Scientist: The target is the cystatin fetuin-A-type domain of rabbit alpha-2-HS-glycoprotein: YREHNCDDPEAEQVALLAVDHINNHLQQGYKHILNRIDKVKVWPRRPTGEVYELEIDTLETTCHALDPTPLANCSVRQVTQHAVEGDCDFHVLKQDGQFTVLSAKCD

The starting antibody Fv, numbered sequentially along each chain, is: VH: EVQLVQSGAEVKKPGSSVKVSCKASGGIDPKSEYSWVRQAPGQGLEWMGGIILIYDYINYAQKFQGRVTITADESTSTAYMELSSLRSEDTAVYYCARGTRHSKDFDIWGQGTLVTVSS VL: NFMLTQPHSVSESPGKTVTISCTRSSGSIGRDKVYWYQQRPGSAPTTVIYRDDDRPSGVPDRFSGSIDSSSNSASLTISGLKTEDEADYYCQSYDKSVSAYVFGGGTKLTVL

The predicted pose of the binder on its target:
């Protein structure tokens, strides 16, 4: 694998897609917003494509999992509200210029 | 490219307040965390708190909760830390530091501001 | 809340190898990434190791970081010691339970 620059706009694009995936599959709790990208590894995939392995940190928003409010209109929960930071791991396939979330797990 | 330039040294009396400024020469990145870390003479580094502007997210170390206020002004590219009810043990060098987007560390540090609290 | 404990001082001769430990008081050291800073007198800290074992650009490869789960500690290892390595060294981690940065107490490295 190779390490990818976490400050690269593509790293942020992939991380946002991963967070969107998590939020669209939540059944309970609060929606996540991207805070930091801790590490990005890129693995070659045969016969073509690349797999992005992302470690990211998220913050909870005030929007419940099933709230239809767009994420941009959700406020970040504060530490005084007992907000929990997310520590999430993703595998995202890049193939033919498209990204597909293969796996997502937040602790 | 980006530099953090802090206000000058200050001498304060016990019971007063101090407000230290930190100007980001390349502009404040609203997605970055801007933190304050202090170091008493001959002592270690101690994180005081930080702010992330885009999220209006402000967090203070428990030790300083109630005495510290961290703000930022995006229009002037300046972050501020105000510490109230000063005591002699608050004598320290106060650093501002920028966190990176990809780690829980500080990649850019200001030059430090010495605050001396004496009667 | 956890604490990070470092030795107060270490010393070693030029050309030798020194290891500075950073022991976490509660919870696994591997749970949260560890960062290392060098601070010379009168200067702000600079990063020498980030995310346990990564070197920033410009940091010599004689600086390395490692994690030891059995002792619940991180280590900074400096091989081929040079007099310019004489400085204070701090480990740092992040406590997600209280959303706070945690520094070790610092280690003064003397190169004799």
């Amino acid at each position: 694998y190779r390490e990818h620059n976490c400050d690269d706009p593509e790293a942020e694009q992939v991380a946002l897609l991963a967070v969107d995936h998590i939020n669209n599959h939540l059944q309970q709790g609060y929606k996540h917003i991207l805070n930091r990208i801790d590490k990005v590894k890129v693995w070659p995939r045969r016969p073509t494509g690349e797999v992005y392995e992302l470690e990211i940190d998220t913050l909870e928003t005030t929007c419940h999992a099933l709230d239809p409010t767009p994420l941009a209109n959700c406020s970040v929960r504060q530490v005084t509200q007992h907000a929990v930071e997310g520590d999430c791991d993703f595998h995202v396939l890049k193939q033919d210029g498209q990204f597909t979330v293969l796996s997502a797990k937040c602790d | 490219e980006v530099q953090l330039v802090q206000s000058g040294a200050e001498v304060k009396k016990p019971g007063s307040s101090v407000k230290v400024s930190c100007k980001a020469s390349g502009g404040i990145d609203p997605k970055s965390e801007y933190s304050w870390v202090r170091q008493a003479p001959g002592q270690g580094l101690e994180w005081m708190g930080g702010i992330i502007l885009i999220y209006d997210y402000i967090n203070y170390a428990q030790k300083f909760q109630g005495r510290v206020t961290i703000t930022a002004d995006e229009s002037t590219s300046t972050a501020y830390m105000e510490l109230s009810s000063l005591r002699s043990e608050d004598t320290a060098v106060y650093y501002c530091a920028r966190g990176t987007r990809h780690s829980k560390d500080f990649d850019i540090w200001g030059q430090g501001t010495l605050v001396t609290v004496s009667s | 809340n956890f604490m990070l404990t470092q030795p107060h001082s270490v010393s070693e001769s030029p050309g030798k190898t020194v290891t500075i430990s950073c022991t976490r008081s509660s919870g696994s050291i591997g749970r949260d990434k560890v960062y290392w800073y060098q601070q010379r007198p009168g200067s702000a800290p600079t990063t020498v190791i980030y995310r346990d074992d990564d070197r920033p650009s410009g940091v010599p490869d004689r600086f390395s970081g490692s994690i030891d789960s059995s002792s619940n500690s991180a280590s900074l290892t400096i091989s081929g010691l040079k007099t310019e390595d004489e400085a204070d060294y701090y480990c740092q981690s992040y406590d997600k339970s209280v959303s706070a940065y945690v520094f070790g107490g610092g280690t003064k490295l003397t190169v004799l």

All structures and binding effects here are computed predictions, not laboratory measurements.

Is VH Asp56Gly, in CDR-H2, likely to strengthen binding?

Colleague: No, it is probably neutral. Both residues hydrogen-bond to target Gln78 through their backbone, which may be why the side chain is dispensable. The starting sequence remains the working design.

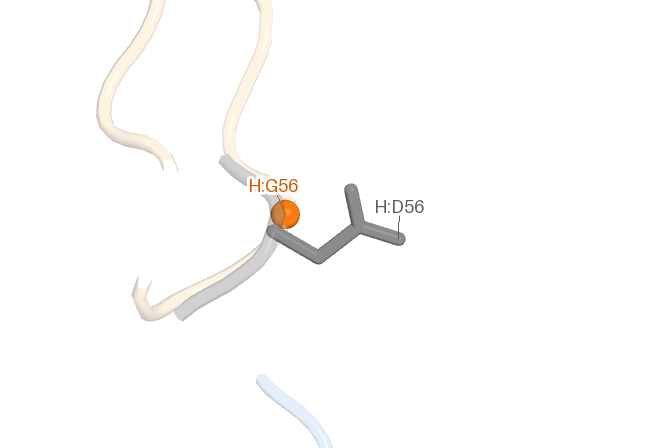
VH Asp56Gly, with the old residue gray and the new one orange; target residues, blue in other close-ups, are too distant to appear. Throughout, dashed lines are the polar contacts of just the one model drawn; only those that persist from model to model count as bonds in the text.

Scientist: Does the neighboring VH Tyr55His represent an improvement?

Colleague: Yes, a predicted improvement, and it enters the working design. Histidine keeps tyrosine's packing against target Ile33, Leu59 and Val76, but hydrogen-bonds to Asn35 instead of the Leu34 backbone. Elsewhere, VH His102 gains hydrogen bonds to target Asp7 and the Ile37 backbone, so the smaller ring may help the loops settle.

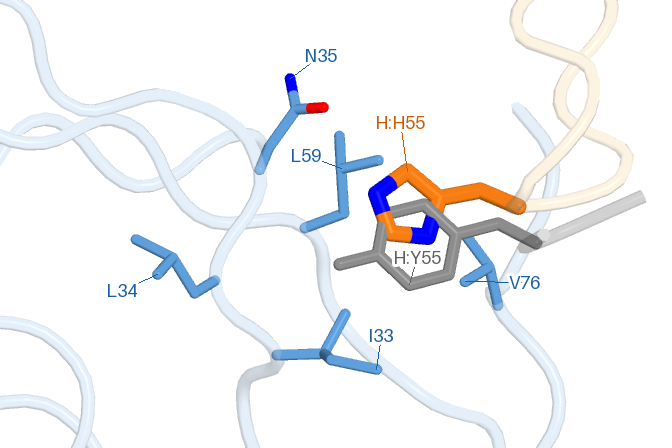
VH Tyr55His with target Ile33, Leu34, Asn35, Leu59 and Val76.

Scientist: Does VH Ser103Asp, in CDR-H3, improve binding, or is it a liability?

Colleague: It's a predicted liability, so serine stays. Serine only grazes target Arg36 and Asp38. Aspartate adds a backbone hydrogen bond to that arginine, but its negative charge may be unwelcome near Asp38.

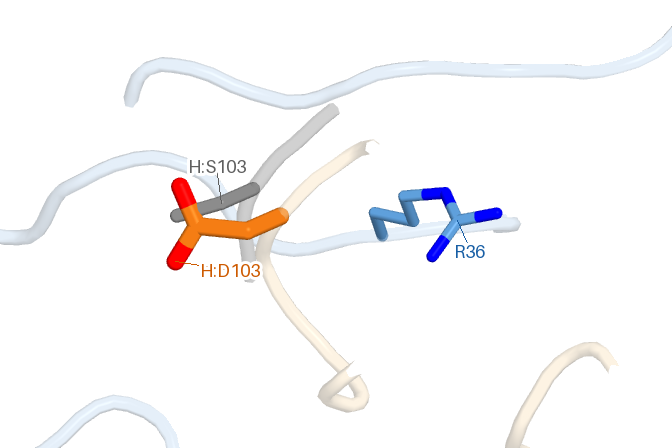
VH Ser103Asp beside target Arg36.

Scientist: Is VL Lys96His, in CDR-L3, likely to strengthen binding?

Colleague: No, probably neutral, and lysine stays. Lysine lies against target Glu85 and forms a salt bridge with Asp87, whereas histidine hardly reaches either. VL Arg31 picks up a bridge to target Asp87, which may compensate.

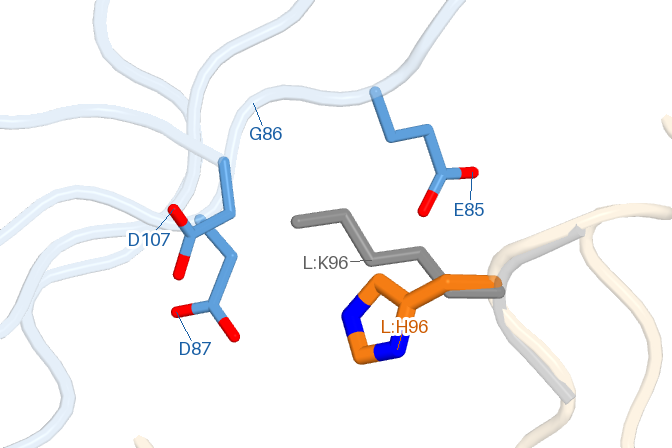
VL Lys96His with target Glu85, Gly86, Asp87 and Asp107.

Scientist: Is the variant combining VH Ser103Gly and Lys104Arg an improvement?

Colleague: Yes, predicted binding improves, and both mutations join the working design. Glycine makes a backbone hydrogen bond to target Arg36, which serine only brushed. Arginine, like lysine, bridges to target Asp57 and Glu85 while resting against the similarly charged Arg36. Since the mutations arrive together, neither can take the credit alone.

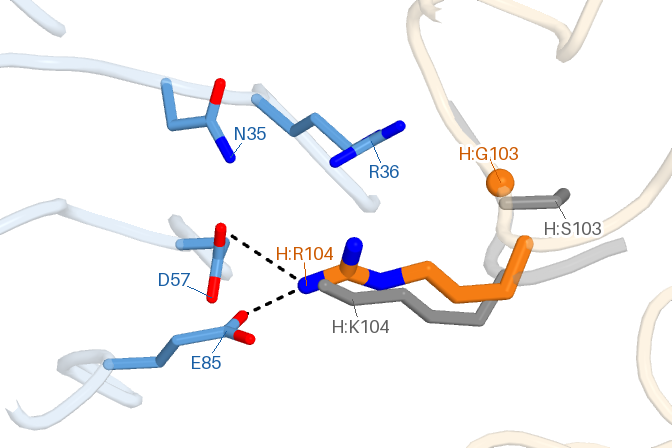
VH Ser103Gly and Lys104Arg with target Asn35, Arg36, Asp57 and Glu85.

Scientist: Does VH Ile58Thr with VL Ser99Tyr help or hurt?

Colleague: Neither; the pair is predicted to be neutral and is not kept. VH position 58 bonds to target Gln78 through its backbone either way. In VL, serine's hydrogen bond to target Glu85 gives way to one from tyrosine to that residue's backbone, plus packing against Val84 and Glu85. VL Tyr94 loses its own packing there, perhaps canceling the gain.

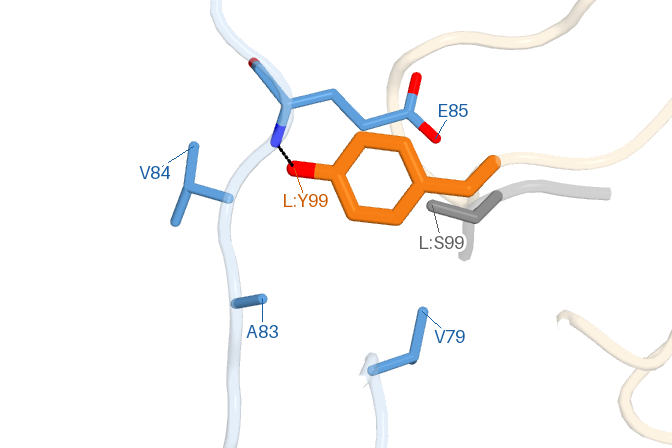
VL Ser99Tyr with target Val79, Ala83, Val84 and Glu85.

Scientist: Is VH Gly99Ser, in CDR-H3, likely to strengthen binding?

Colleague: No, it probably changes little, so glycine stays. Serine hydrogen-bonds to target Arg36 where glycine has no lasting contact, but VH His102 loses its bond to the backbone of target Ile37.

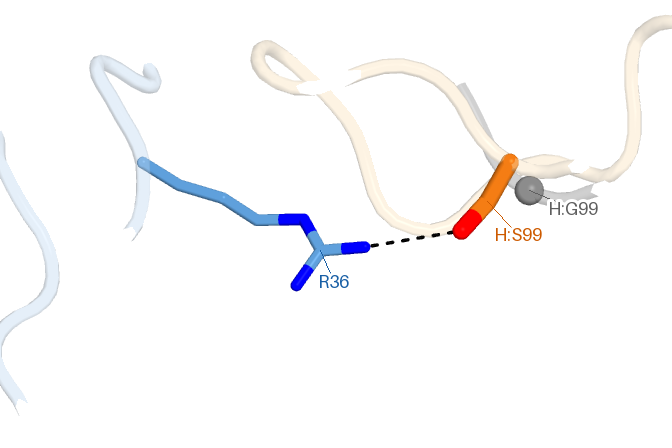
VH Gly99Ser beside target Arg36.

Scientist: Does VH Thr100Leu, next along the loop, represent an improvement?

Colleague: No, a predicted regression, and threonine stays. Threonine only skims target Arg36, while leucine bonds to it through the backbone. However, VH His102 loses its packing and hydrogen bond with target Ile37, suggesting that the larger side chain shifts the loop.

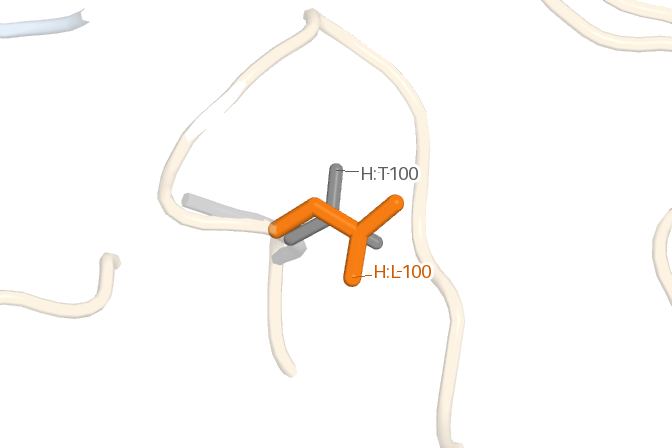
VH Thr100Leu, with no target residue near enough to draw.

Scientist: Does VL Lys96Arg improve binding, or is it a liability?

Colleague: It improves predicted binding and is carried forward. Arginine keeps lysine's packing and salt bridge with target Asp87 and adds a bridge to Asp57. Its broad guanidinium group plausibly spans this acidic patch better. VH Tyr57 also gains a hydrogen bond to target Glu85, and VH Arg101 a bridge to target Asp7.

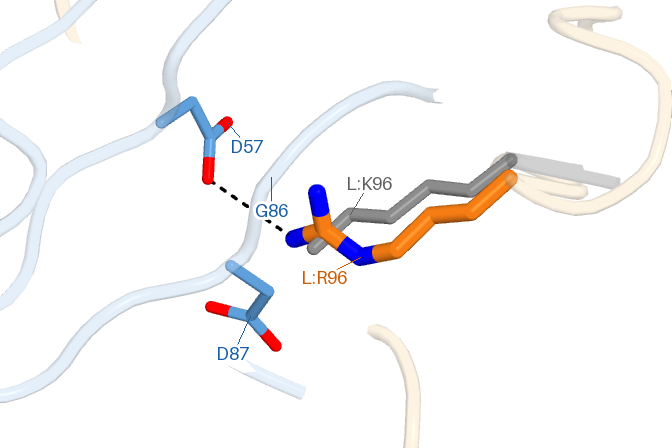
VL Lys96Arg with target Asp57, Gly86 and Asp87.

Scientist: Is VH Tyr57Ile, in CDR-H2, likely to strengthen binding?

Colleague: No, it probably weakens it, so tyrosine stays. The ring covers target Leu59, Val76, Gln78 and Val79, and the residue hydrogen-bonds to Glu85. Isoleucine reaches only Leu59 and Val76. The flanking VH residues also lose their backbone bonds to target Gln78, so tyrosine seems to anchor this stretch.

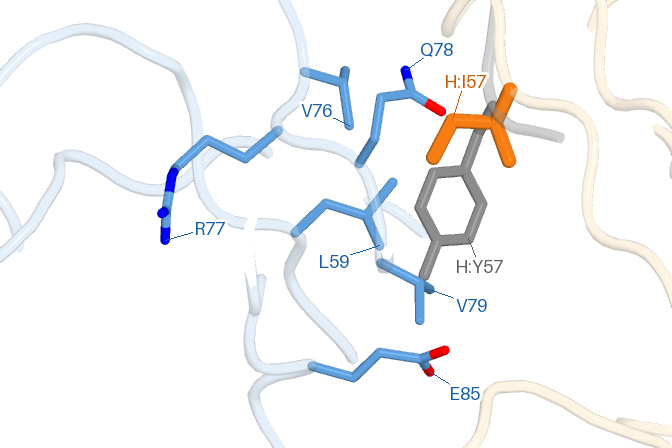
VH Tyr57Ile with target Leu59, Val76, Arg77, Gln78, Val79 and Glu85.

Scientist: Is the variant with VL Lys33Tyr and Arg96Lys an improvement?

Colleague: No, a modelled regression, and neither is kept. In CDR-L1, tyrosine touches and hydrogen-bonds to target Lys39, where lysine had no stable partner. VL Lys96 bridges to target Asp38 and Asp87 but misses Asp57, and VH Tyr57 loses part of its footprint. Giving up arginine plausibly contributes, though the tyrosine's own effect is unknown.

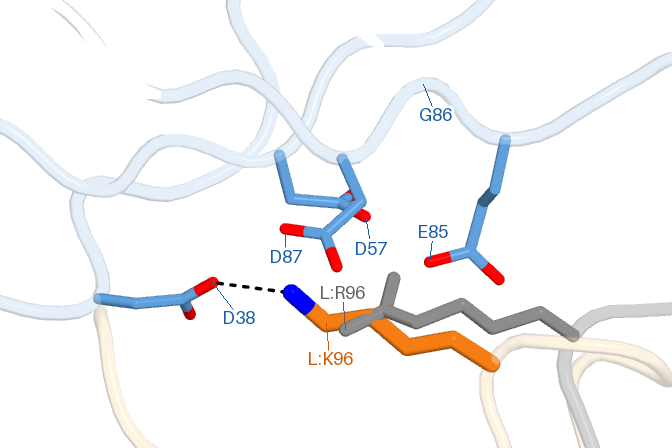
VL Arg96Lys with target Asp38, Asp57, Glu85, Gly86 and Asp87.

Scientist: Is VH Gly103Asn a help or a liability?

Colleague: Neither; it's computed to be neutral, and glycine stays. Asparagine gives up glycine's backbone bond to target Arg36, and VH Glu33 loses its bridge to that arginine. New contacts, including a bridge from VH Arg101 to target Glu12, may make up the difference.

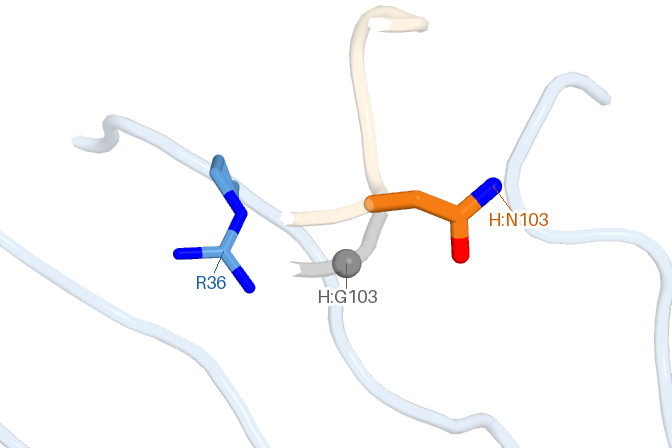
VH Gly103Asn beside target Arg36.

Scientist: Is VH Thr100Tyr with VL Arg96Glu likely to strengthen binding?

Colleague: No, it probably weakens it greatly, and both are dropped. The binder has no reliable predicted placement, so its new contacts can't be read. Glutamate would presumably repel target Asp57 and Asp87, arginine's partners, and tyrosine might crowd the loop where threonine skims target Arg36. Their shares can't be separated.

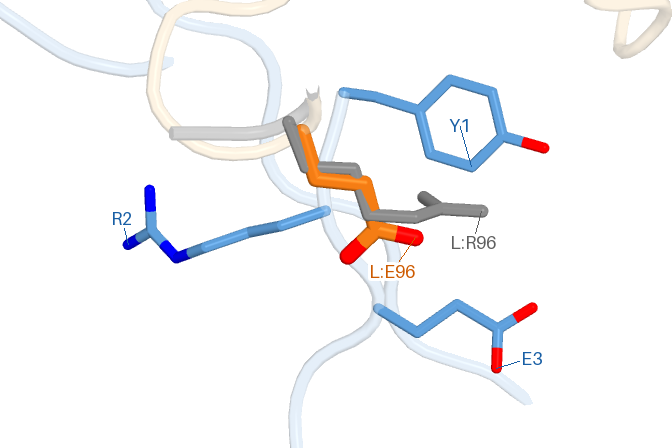
VL Arg96Glu, with the old binder laid onto the new pose, near target Tyr1, Arg2 and Glu3.

Scientist: Does VH Arg104His represent an improvement?

Colleague: No; expected binding is about the same, so arginine stays. Histidine trades the salt bridges with target Asp57 and Glu85 for hydrogen bonds to Arg36 and Asp57. Less repulsion from target Arg36 may offset the lost attraction.

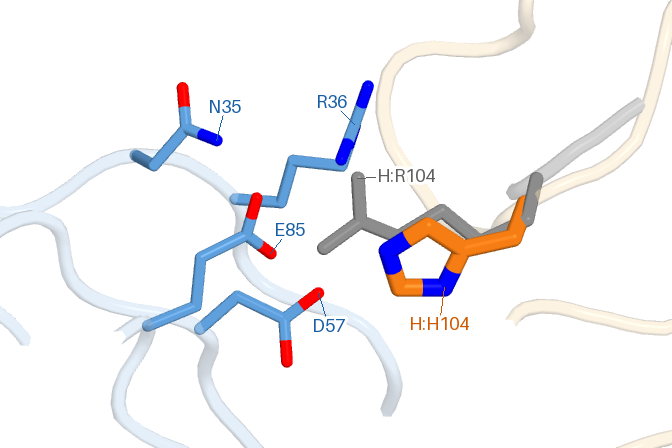
VH Arg104His with target Asn35, Arg36, Asp57 and Glu85.

Scientist: Does VL Arg96Trp improve binding, or is it a liability?

Colleague: It's a predicted liability and is not kept. Tryptophan lies against target Asp57, Glu85 and Asp87 but cannot form arginine's salt bridges. Covering these acids seems a poor substitute for pairing with their charges.

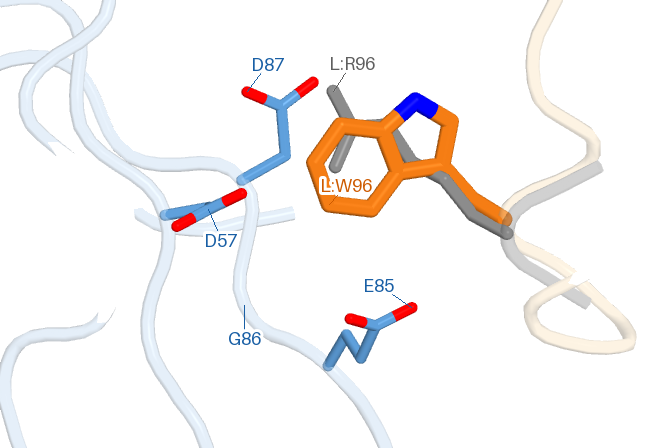
VL Arg96Trp with target Asp57, Glu85, Gly86 and Asp87.

Scientist: With VL Arg96 now in the working design, is VH Gly99Ser likely to strengthen binding?

Colleague: No, the prediction leans toward weaker binding, with some doubt, and glycine stays. Serine again adds a hydrogen bond to target Arg36 that glycine lacks, and nearby backbone bonds form too. The contacts don't explain a decline.

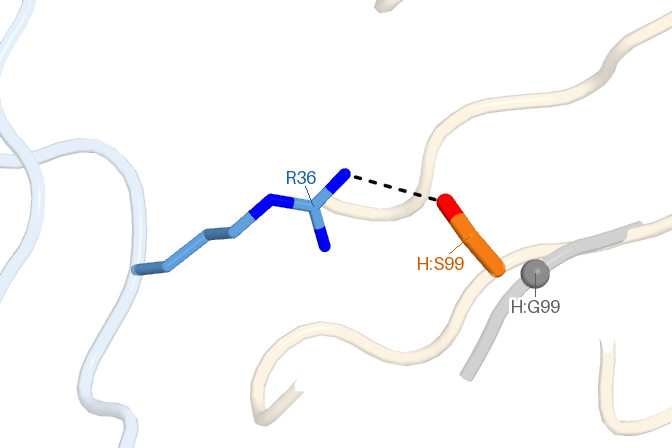
VH Gly99Ser next to target Arg36.

Scientist: Which design comes out best overall?

Colleague: The one carrying VH Tyr55His, Ser103Gly and Lys104Arg with VL Lys96Arg. It is predicted to bind far better than the start, with moderate confidence in the modelled interface: VH: EVQLVQSGAEVKKPGSSVKVSCKASGGIDPKSEYSWVRQAPGQGLEWMGGIILIHDYINYAQKFQGRVTITADESTSTAYMELSSLRSEDTAVYYCARGTRHGRDFDIWGQGTLVTVSS VL: NFMLTQPHSVSESPGKTVTISCTRSSGSIGRDKVYWYQQRPGSAPTTVIYRDDDRPSGVPDRFSGSIDSSSNSASLTISGLKTEDEADYYCQSYDRSVSAYVFGGGTKLTVL

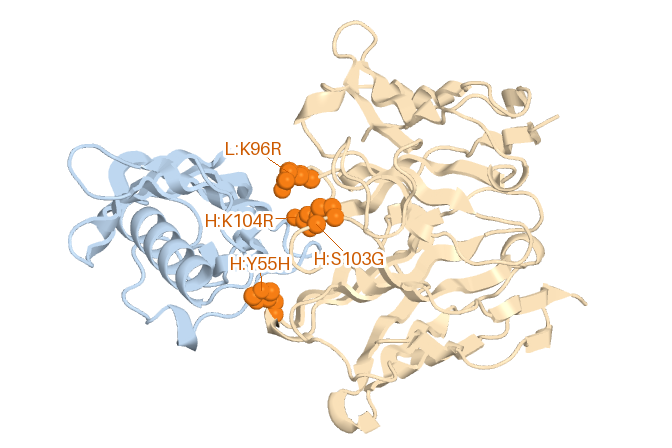
The final complex, with the target pale blue, the binder pale orange and side chains that differ from the start as orange spheres.

Scientist: What does this target want from a binder?

Colleague: The predictions favor arginine at VL 96, pairing with target Asp57 and Asp87. Over the hydrophobic patch at target Leu59 and Val76, they favor rings that both pack and hydrogen-bond: histidine at VH 55 and tyrosine at VH 57. VH 56 and 58 work through their backbones and appear more tolerant.

In CDR-H3, the favored arrangement holds VH His102 against target Cys6, Asp7 and Ile37, with VH Gly103 and Arg104 beside target Arg36. Asparagine at VH 103 or histidine at VH 104 does about as well.

The predictions argue against aspartate at VH 103, leucine at VH 100, isoleucine at VH 57, tryptophan at VL 96 and, tentatively, serine at VH 99. Least favored is tyrosine at VH 100 combined with a reversed charge at VL 96.